Fitting a helical minibinder to a Dysgonomonas ADP-ribosylglycohydrolase family protein

The most distinctive residue of this site is a phenylalanine near the target's C-terminus, which touches all three helices of the starting 69-residue minibinder. The target is an ADP-ribosylglycohydrolase family protein from an unclassified Dysgonomonas, and the sequence used may be just one domain of it. Nothing here is measured: the structures and the outcomes are all computed predictions.

Target sequence: MASCVIITYIVHRHLANQVVLKSDILSIANEYNSRTTEYIELAYQNNINALALDEYGKIGYTLKTLSAALWAYNYSSDFYSGIRTIIEKGGDADTNGAVTGALLGLKFGLNSIPKSLIKNLVGNDILVNKINSFIALQ

Starting binder: DFKSFLRKLFKPVLPMDKDEKLEFILGLTFGYSAVVKLDDDDDDDDDAEEEVESFVKDVIEVLDEFIDQ

That phenylalanine is target Phe134, and the site around it is mostly helical and hydrophobic. At the start, binder helix 1 lies against target Ile7, Thr8, Thr95 and Val99. Helix 2 covers a broad surface that includes target Ala98, Ala102, Leu110 and Ile131. Helix 3 follows the target from Val122 to Phe134, with a salt bridge between binder Asp64 and target Lys130. Each step mutates the current lead, meaning the best binder so far, and is judged against it.

1. Tyr32Phe gives a binder that is likely on par with the starting design. In helix 2, the tyrosine rests against target Asp94, and phenylalanine does the same. The two differ only by a hydroxyl, which seems to contribute little in this pose. The starting design remains the current lead.

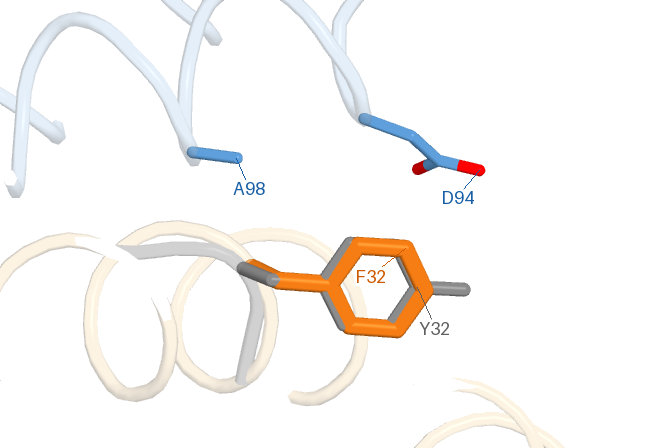
Binder Tyr32Phe, with the old side chain in gray, the new one in orange, and target Asp94 and Ala98 in blue. Dashes in these pictures mark polar contacts in a single prediction; the description keeps to bonds found in a majority of the models.

2. With Ala34Leu, predicted affinity for the target is maintained. This helix 2 alanine touches target Leu117, whereas the longer leucine reaches target Tyr80 and Ile83 instead. Binder Leu26 also picks up target Leu127. Trading one hydrophobic contact patch for another apparently comes out about even, so Ala34 stays.

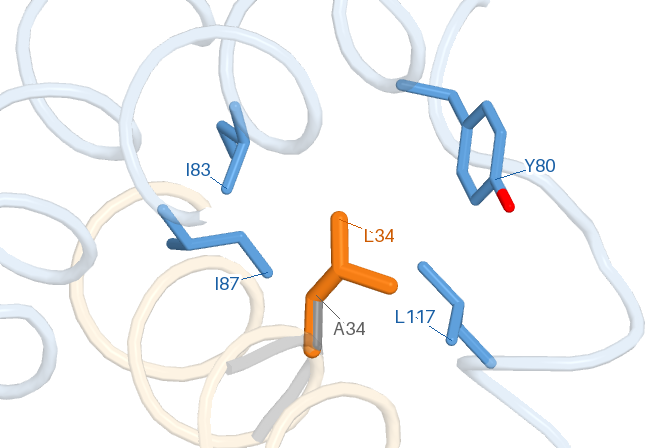
Binder Ala34Leu with target Tyr80, Ile83, Ile87 and Leu117.

3. If the binder takes on Phe24Asp, its engagement with the target will likely be enhanced. The phenylalanine, early in helix 2, sits among target Ile7, Val11, Ala102 and Leu106. Aspartate gives up those contacts and hydrogen-bonds to target His14, a natural partner for a carboxylate. The pose also shifts: binder Phe5 leaves target Val99 for Cys4 and Ile7, and binder Lys8 gains a backbone hydrogen bond to target His12. The benefit may come from the new polar pairing, the new seating, or both. Asp24 is carried forward.

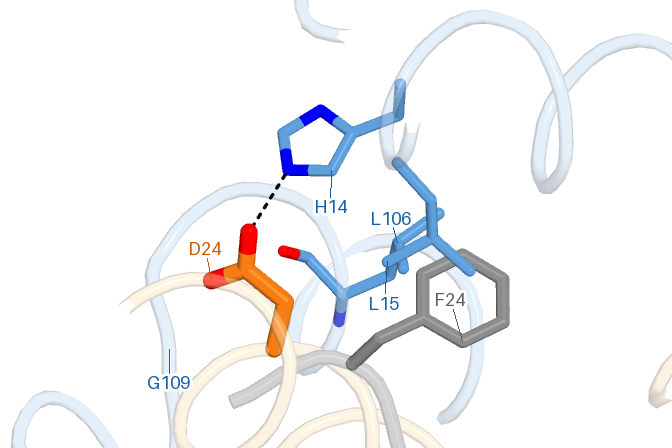
Binder Phe24Asp, with the old binder laid onto the new pose, beside target His14, Leu15, Leu106 and Gly109.

4. For binding to the target, Tyr32Phe on this new lead is predicted to be harmful. In the shifted pose, binder Tyr32 lies across target Ala98 and Ala102, and phenylalanine holds only Ala98. A new contact between binder Phe30 and target Leu121 does not make up the difference. The comparison with step 1 suggests that the value of tyrosine's extra reach depends on how the helix is seated. Tyr32 stays.

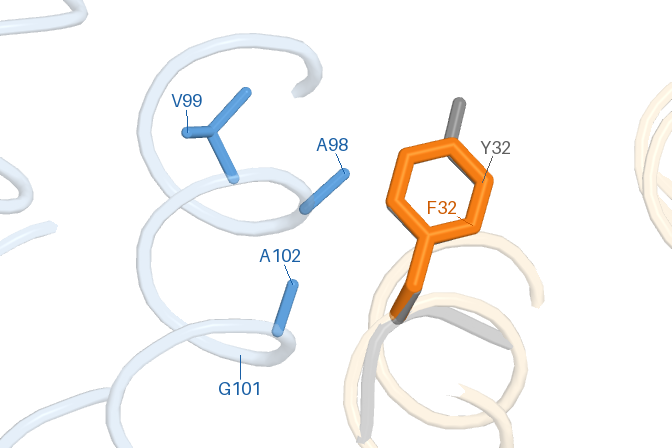
Binder Tyr32Phe with target Ala98, Val99, Gly101 and Ala102.

5. Met16Glu makes the binder likely looser than the current lead. Methionine, in the loop between helices 1 and 2, leans on target Gln138, while glutamate finds no lasting partner. A charged side chain probably prefers water to the surface that methionine covers. Although binder Leu22 and Phe30 gain contacts, the mutation is dropped.

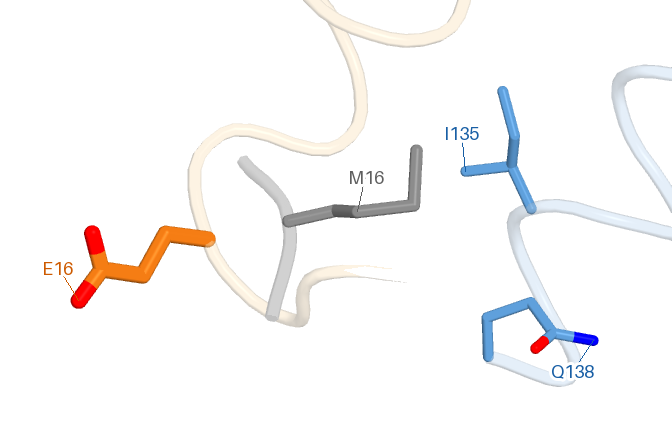
Binder Met16Glu with target Ile135 and Gln138.

6. With Phe5Ile, computed affinity worsens. The helix 1 phenylalanine spans target Cys4 and Ile7, but the shorter, branched isoleucine reaches only Cys4. Contacts also rearrange farther away, and binder Glu23 loses its hydrogen bond to the backbone of target Leu110. The ring's reach seems useful for holding this end of the binder, and Phe5 stays.

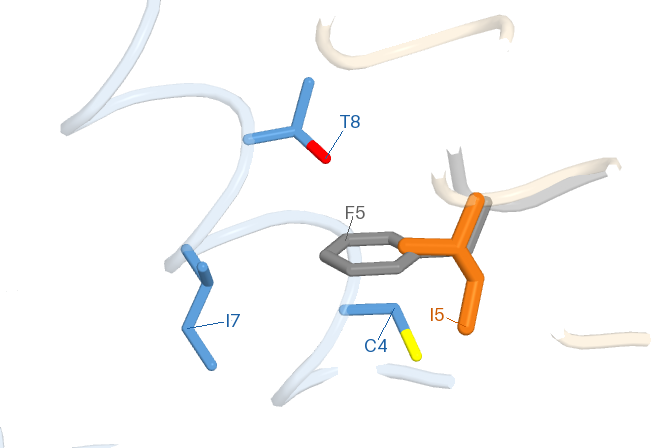
Binder Phe5Ile with target Cys4, Ile7 and Thr8.

7. If the binder takes on Gly27Gln, its engagement will likely be severely impaired. This helix 2 glycine only grazes target Gly101, Gly105, Leu106, Gly109, Leu110 and Ile113. With glutamine, the binder cannot be placed reliably, so there are no new contacts to read. The probable explanation is that the two chains approach too closely here to admit a long side chain. Gly27 stays.

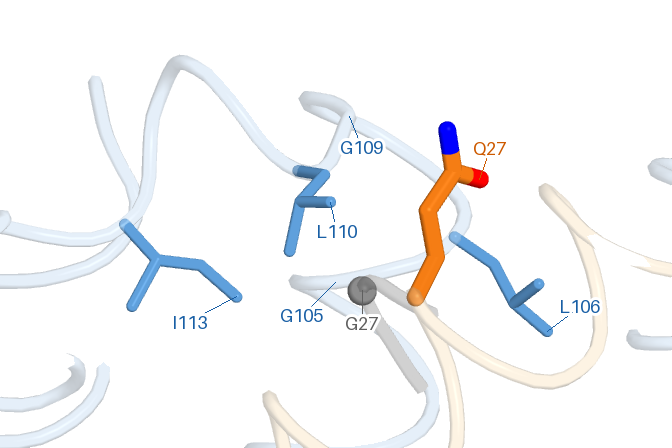
Binder Gly27Gln with target Gly105, Leu106, Gly109, Leu110 and Ile113.

8. For binding to the target, Val35Gly is predicted to be beneficial. Valine, farther along helix 2, presses on target Ile83, Gly97 and Ala98, whereas glycine merely skims that patch. Other binder residues gain contacts: Val36 with target Ala98, Leu38 with target Ile83, and Thr29 with target Ile131. Binder Asp39 also no longer sits close to the like-charged target Asp94. Removing the side chain plausibly lets the helix settle better, outweighing glycine's usual cost to helix stability. Gly35 joins the current lead.

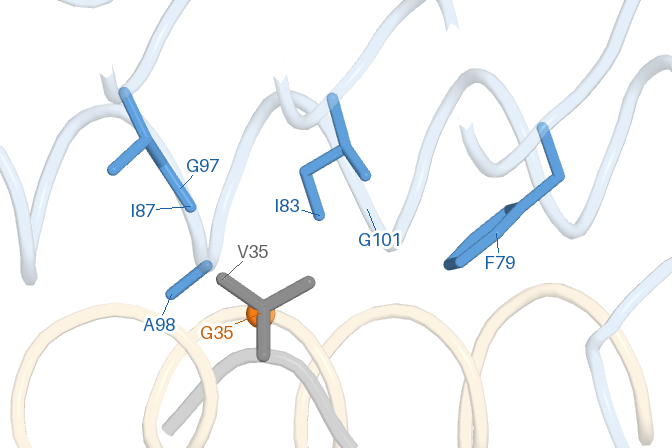
Binder Val35Gly with target Phe79, Ile83, Ile87, Gly97, Ala98 and Gly101.

9. Leu63Tyr leaves the binder likely far looser than the current lead. This helix 3 leucine nestles among target Lys130, Ile131 and Phe134, and the tyrosine variant yields no trustworthy arrangement of the complex. A larger, rigid ring with a polar tip probably cannot fit the space that leucine fills. Leu63 stays.

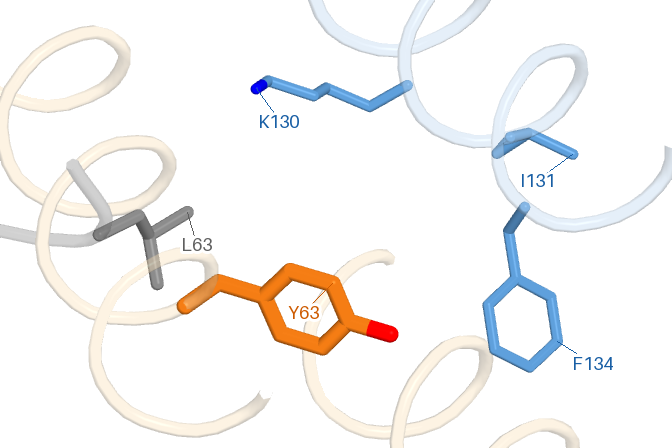
Binder Leu63Tyr with target Lys130, Ile131 and Phe134.

10. With Gly27Gln and Glu49Trp together, predicted affinity falls sharply. The glutamine is modelled against target Gly105, Leu106, Gly109 and Leu110, where glycine makes only light contact. In helix 3, position 49 moves from target Val122 to Ile118, Lys119 and Asn120. Elsewhere, the losses include the backbone hydrogen bond from binder Lys8 to target His12. Step 7 makes crowding at position 27 the main suspect, but the tryptophan is not tested alone, so its effect is unknown. Neither mutation is kept.

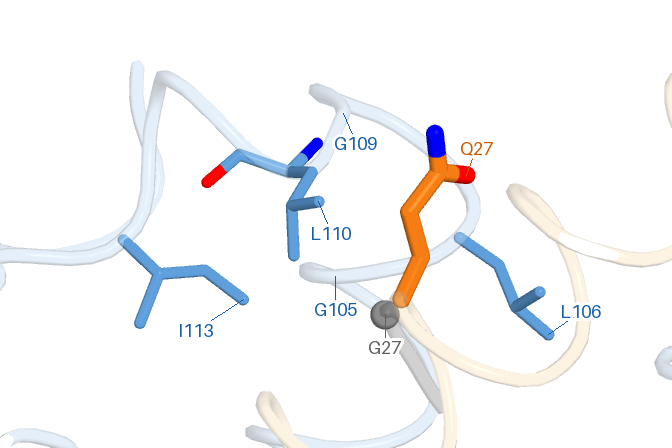
Binder Gly27Gln in the double mutant, with target Gly105, Leu106, Gly109, Leu110 and Ile113.

11. If the binder takes on Leu9Phe, its hold on the target will likely weaken. The helix 1 leucine touches target Thr8 and Val11 and makes a backbone hydrogen bond to target His12. Phenylalanine keeps that bond and Val11 but loses Thr8, and the neighboring binder Lys8 loses its own bond to His12. The flat ring seems a poorer match for this surface, so Leu9 stays.

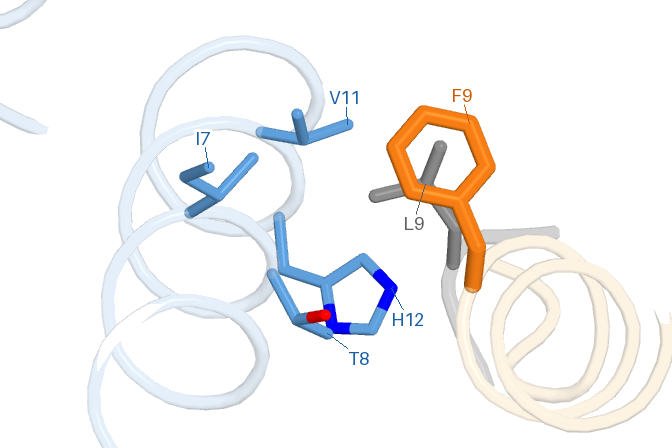
Binder Leu9Phe with target Ile7, Thr8, Val11 and His12.

12. For binding, Thr29Val is expected to be inconsequential. Replacing the hydroxyl with a methyl preserves the shape of this helix 2 residue, and its contact moves from target Ile131 to Leu127. Gains and losses elsewhere are mixed: binder Ala34 reaches target Phe79, for example, while binder Asp39 comes back near target Asp94. These changes may simply cancel. The current lead keeps Thr29.

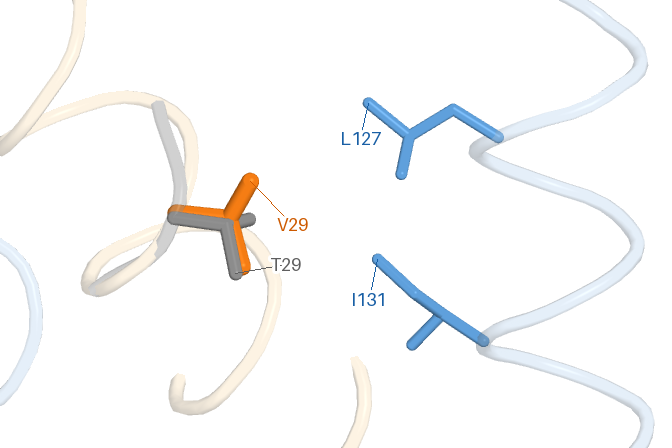
Binder Thr29Val with target Leu127 and Ile131.

13. Tyr32Phe with Leu38Ala gives a binder likely on par with the current lead. This time Phe32 retains both target Ala98 and Ala102, which may be why the penalty of step 4 is not seen. Late in helix 2, Ala38 gives up leucine's contacts with target Ile83 and Ile87, keeps Leu117, and gains a backbone hydrogen bond to target Arg84. The mutations could each be neutral or could offset one another. Neither is carried forward.

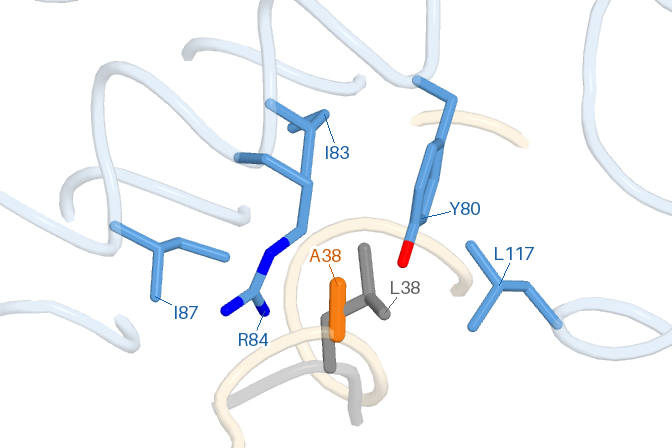
Binder Leu38Ala with target Tyr80, Ile83, Arg84, Ile87 and Leu117.

14. With Ile60Val, predicted affinity improves. The helix 3 isoleucine touches target Ile126 and Lys130, while valine, one carbon smaller, touches only Lys130 at this stage. One turn away, binder Val56 gains target Leu127. The trim may let the helix lie more comfortably, though such a modest exchange of contacts does not fully explain the gain. Val60 enters the current lead.

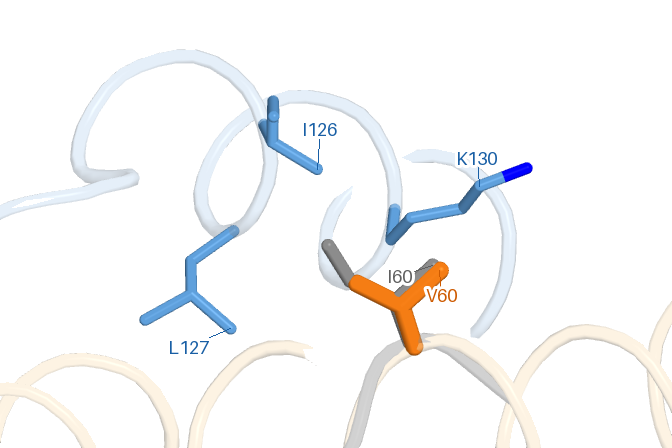
Binder Ile60Val with target Ile126, Leu127 and Lys130.

15. If this updated lead takes on Leu9Phe, its engagement will likely be impaired. As in step 11, the ring loses target Thr8, and binder Lys8 loses its backbone bond to target His12. Binder Phe5 also slips off target Ile7, although binder Val13 and Leu14 gain target Phe134. The same outcome on two different leads strengthens the inference that leucine's shape fits better here. Leu9 stays.

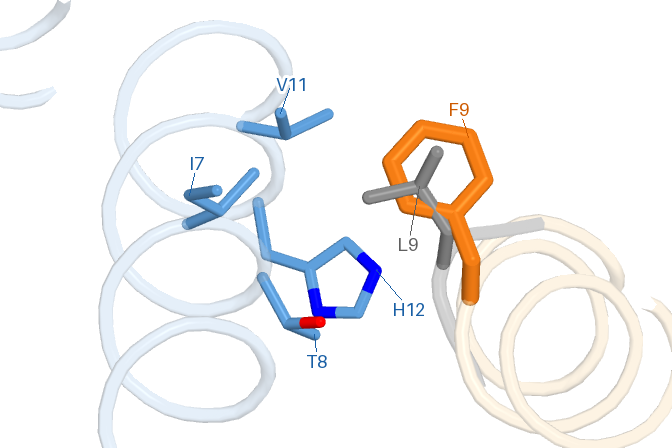
Binder Leu9Phe beside target Ile7, Thr8, Val11 and His12.

16. For binding to the target, Pro12Thr together with Val13Ile is predicted to be beneficial. Both sit late in helix 1, where proline touches target Gln138 and valine has no steady partner. Thr12 now meets target Thr8 and His12, while Ile13 bridges target Val11, Leu15 and Phe134. Binder Leu14 gains target Phe134 and Leu137, although binder Lys8 and Leu9 lose their backbone bonds to target His12. Removing proline may relax the helix, and isoleucine may bury more hydrophobic surface, but the credit cannot be divided. Both are carried forward.

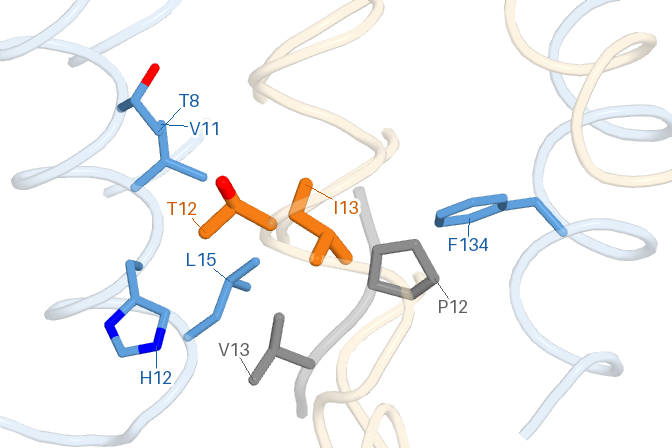
Binder Pro12Thr and Val13Ile, with the old binder laid onto the new pose, beside target Thr8, Val11, His12, Leu15 and Phe134.

17. Lys8Thr leaves the binder likely level with the current lead. The helix 1 lysine only brushes target Val5, and the new threonine makes equally faint contact with the target's Thr8. This position seems to lie at the rim, where losing length and charge matters little. Lys8 stays.

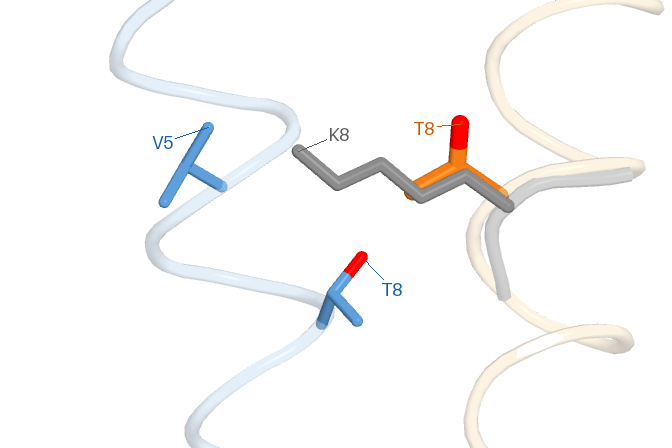
Binder Lys8Thr with target Val5 and Thr8.

18. With Leu26Phe, modelled affinity worsens. Both side chains reach from helix 2 to target Leu110, Val128 and Ile131, so the visible differences lie elsewhere. Binder Lys21 loses its hydrogen bond to the backbone of target Leu15, binder Leu22 loses target Asn132, and binder Ile25 loses target Ile131, while binder Ala34 gains target Leu117. The bulkier ring probably nudges the start of the helix out of place. Leu26 stays.

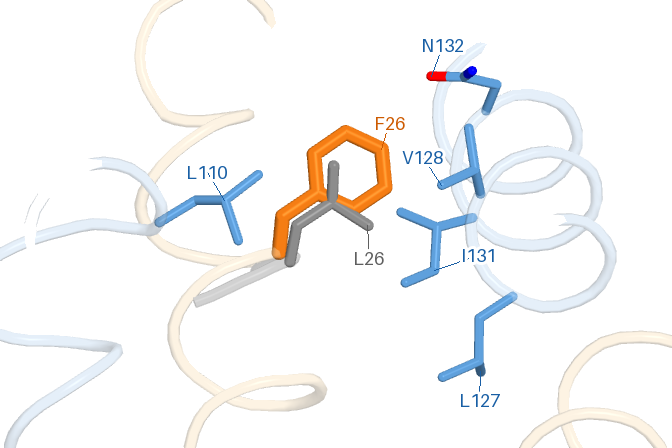
Binder Leu26Phe with target Leu110, Leu127, Val128, Ile131 and Asn132.

The best design overall is the lead from step 16, carrying Pro12Thr, Val13Ile, Phe24Asp, Val35Gly and Ile60Val. It is predicted to bind far better than the starting design, and its interface is modelled with confidence.

Final binder: DFKSFLRKLFKTILPMDKDEKLEDILGLTFGYSAGVKLDDDDDDDDDAEEEVESFVKDVVEVLDEFIDQ

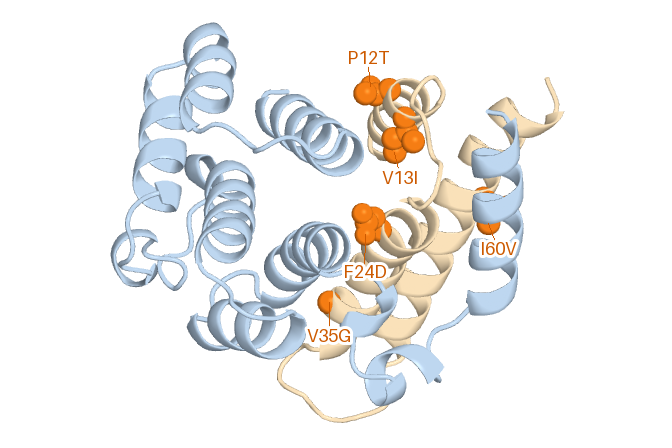
The whole final complex, with the target in pale blue, the binder in pale orange, and the side chains that differ from the start as orange spheres.

So what does this target want from a binder? The predictions favor a broad hydrophobic face with carefully sized side chains. On helix 1, that means an aromatic ring at position 5 for target Cys4 and Ile7, leucine at 9, and the Thr12 and Ile13 pair, followed by methionine in the loop at 16. On helix 2, they favor leucine at 26, glycine at the close approaches of 27 and 35, and a ring at 32 that covers target Ala98 and Ala102, with tyrosine the safer choice. On helix 3, they favor valine at 60 and leucine at 63, which joins binder Phe66 and Ile67 around target Phe134.

The favored polar residues have specific partners, most clearly binder Asp24 with target His14. The final model also has binder Lys21 hydrogen-bonded to target Leu15 and Asn17, binder Glu23 to target Leu110 and Asn111, and binder Asp64 in a salt bridge with target Lys130, though no mutation tests those positions. Binder positions 8, 29 and 34 tolerate the substitutions tried.

The predictions argue most strongly against added bulk where the fit already looks close: glutamine at 27 and tyrosine at 63 above all, then phenylalanine at 9 or 26. They also disfavor replacing the ring at 5 with isoleucine or putting glutamate at 16.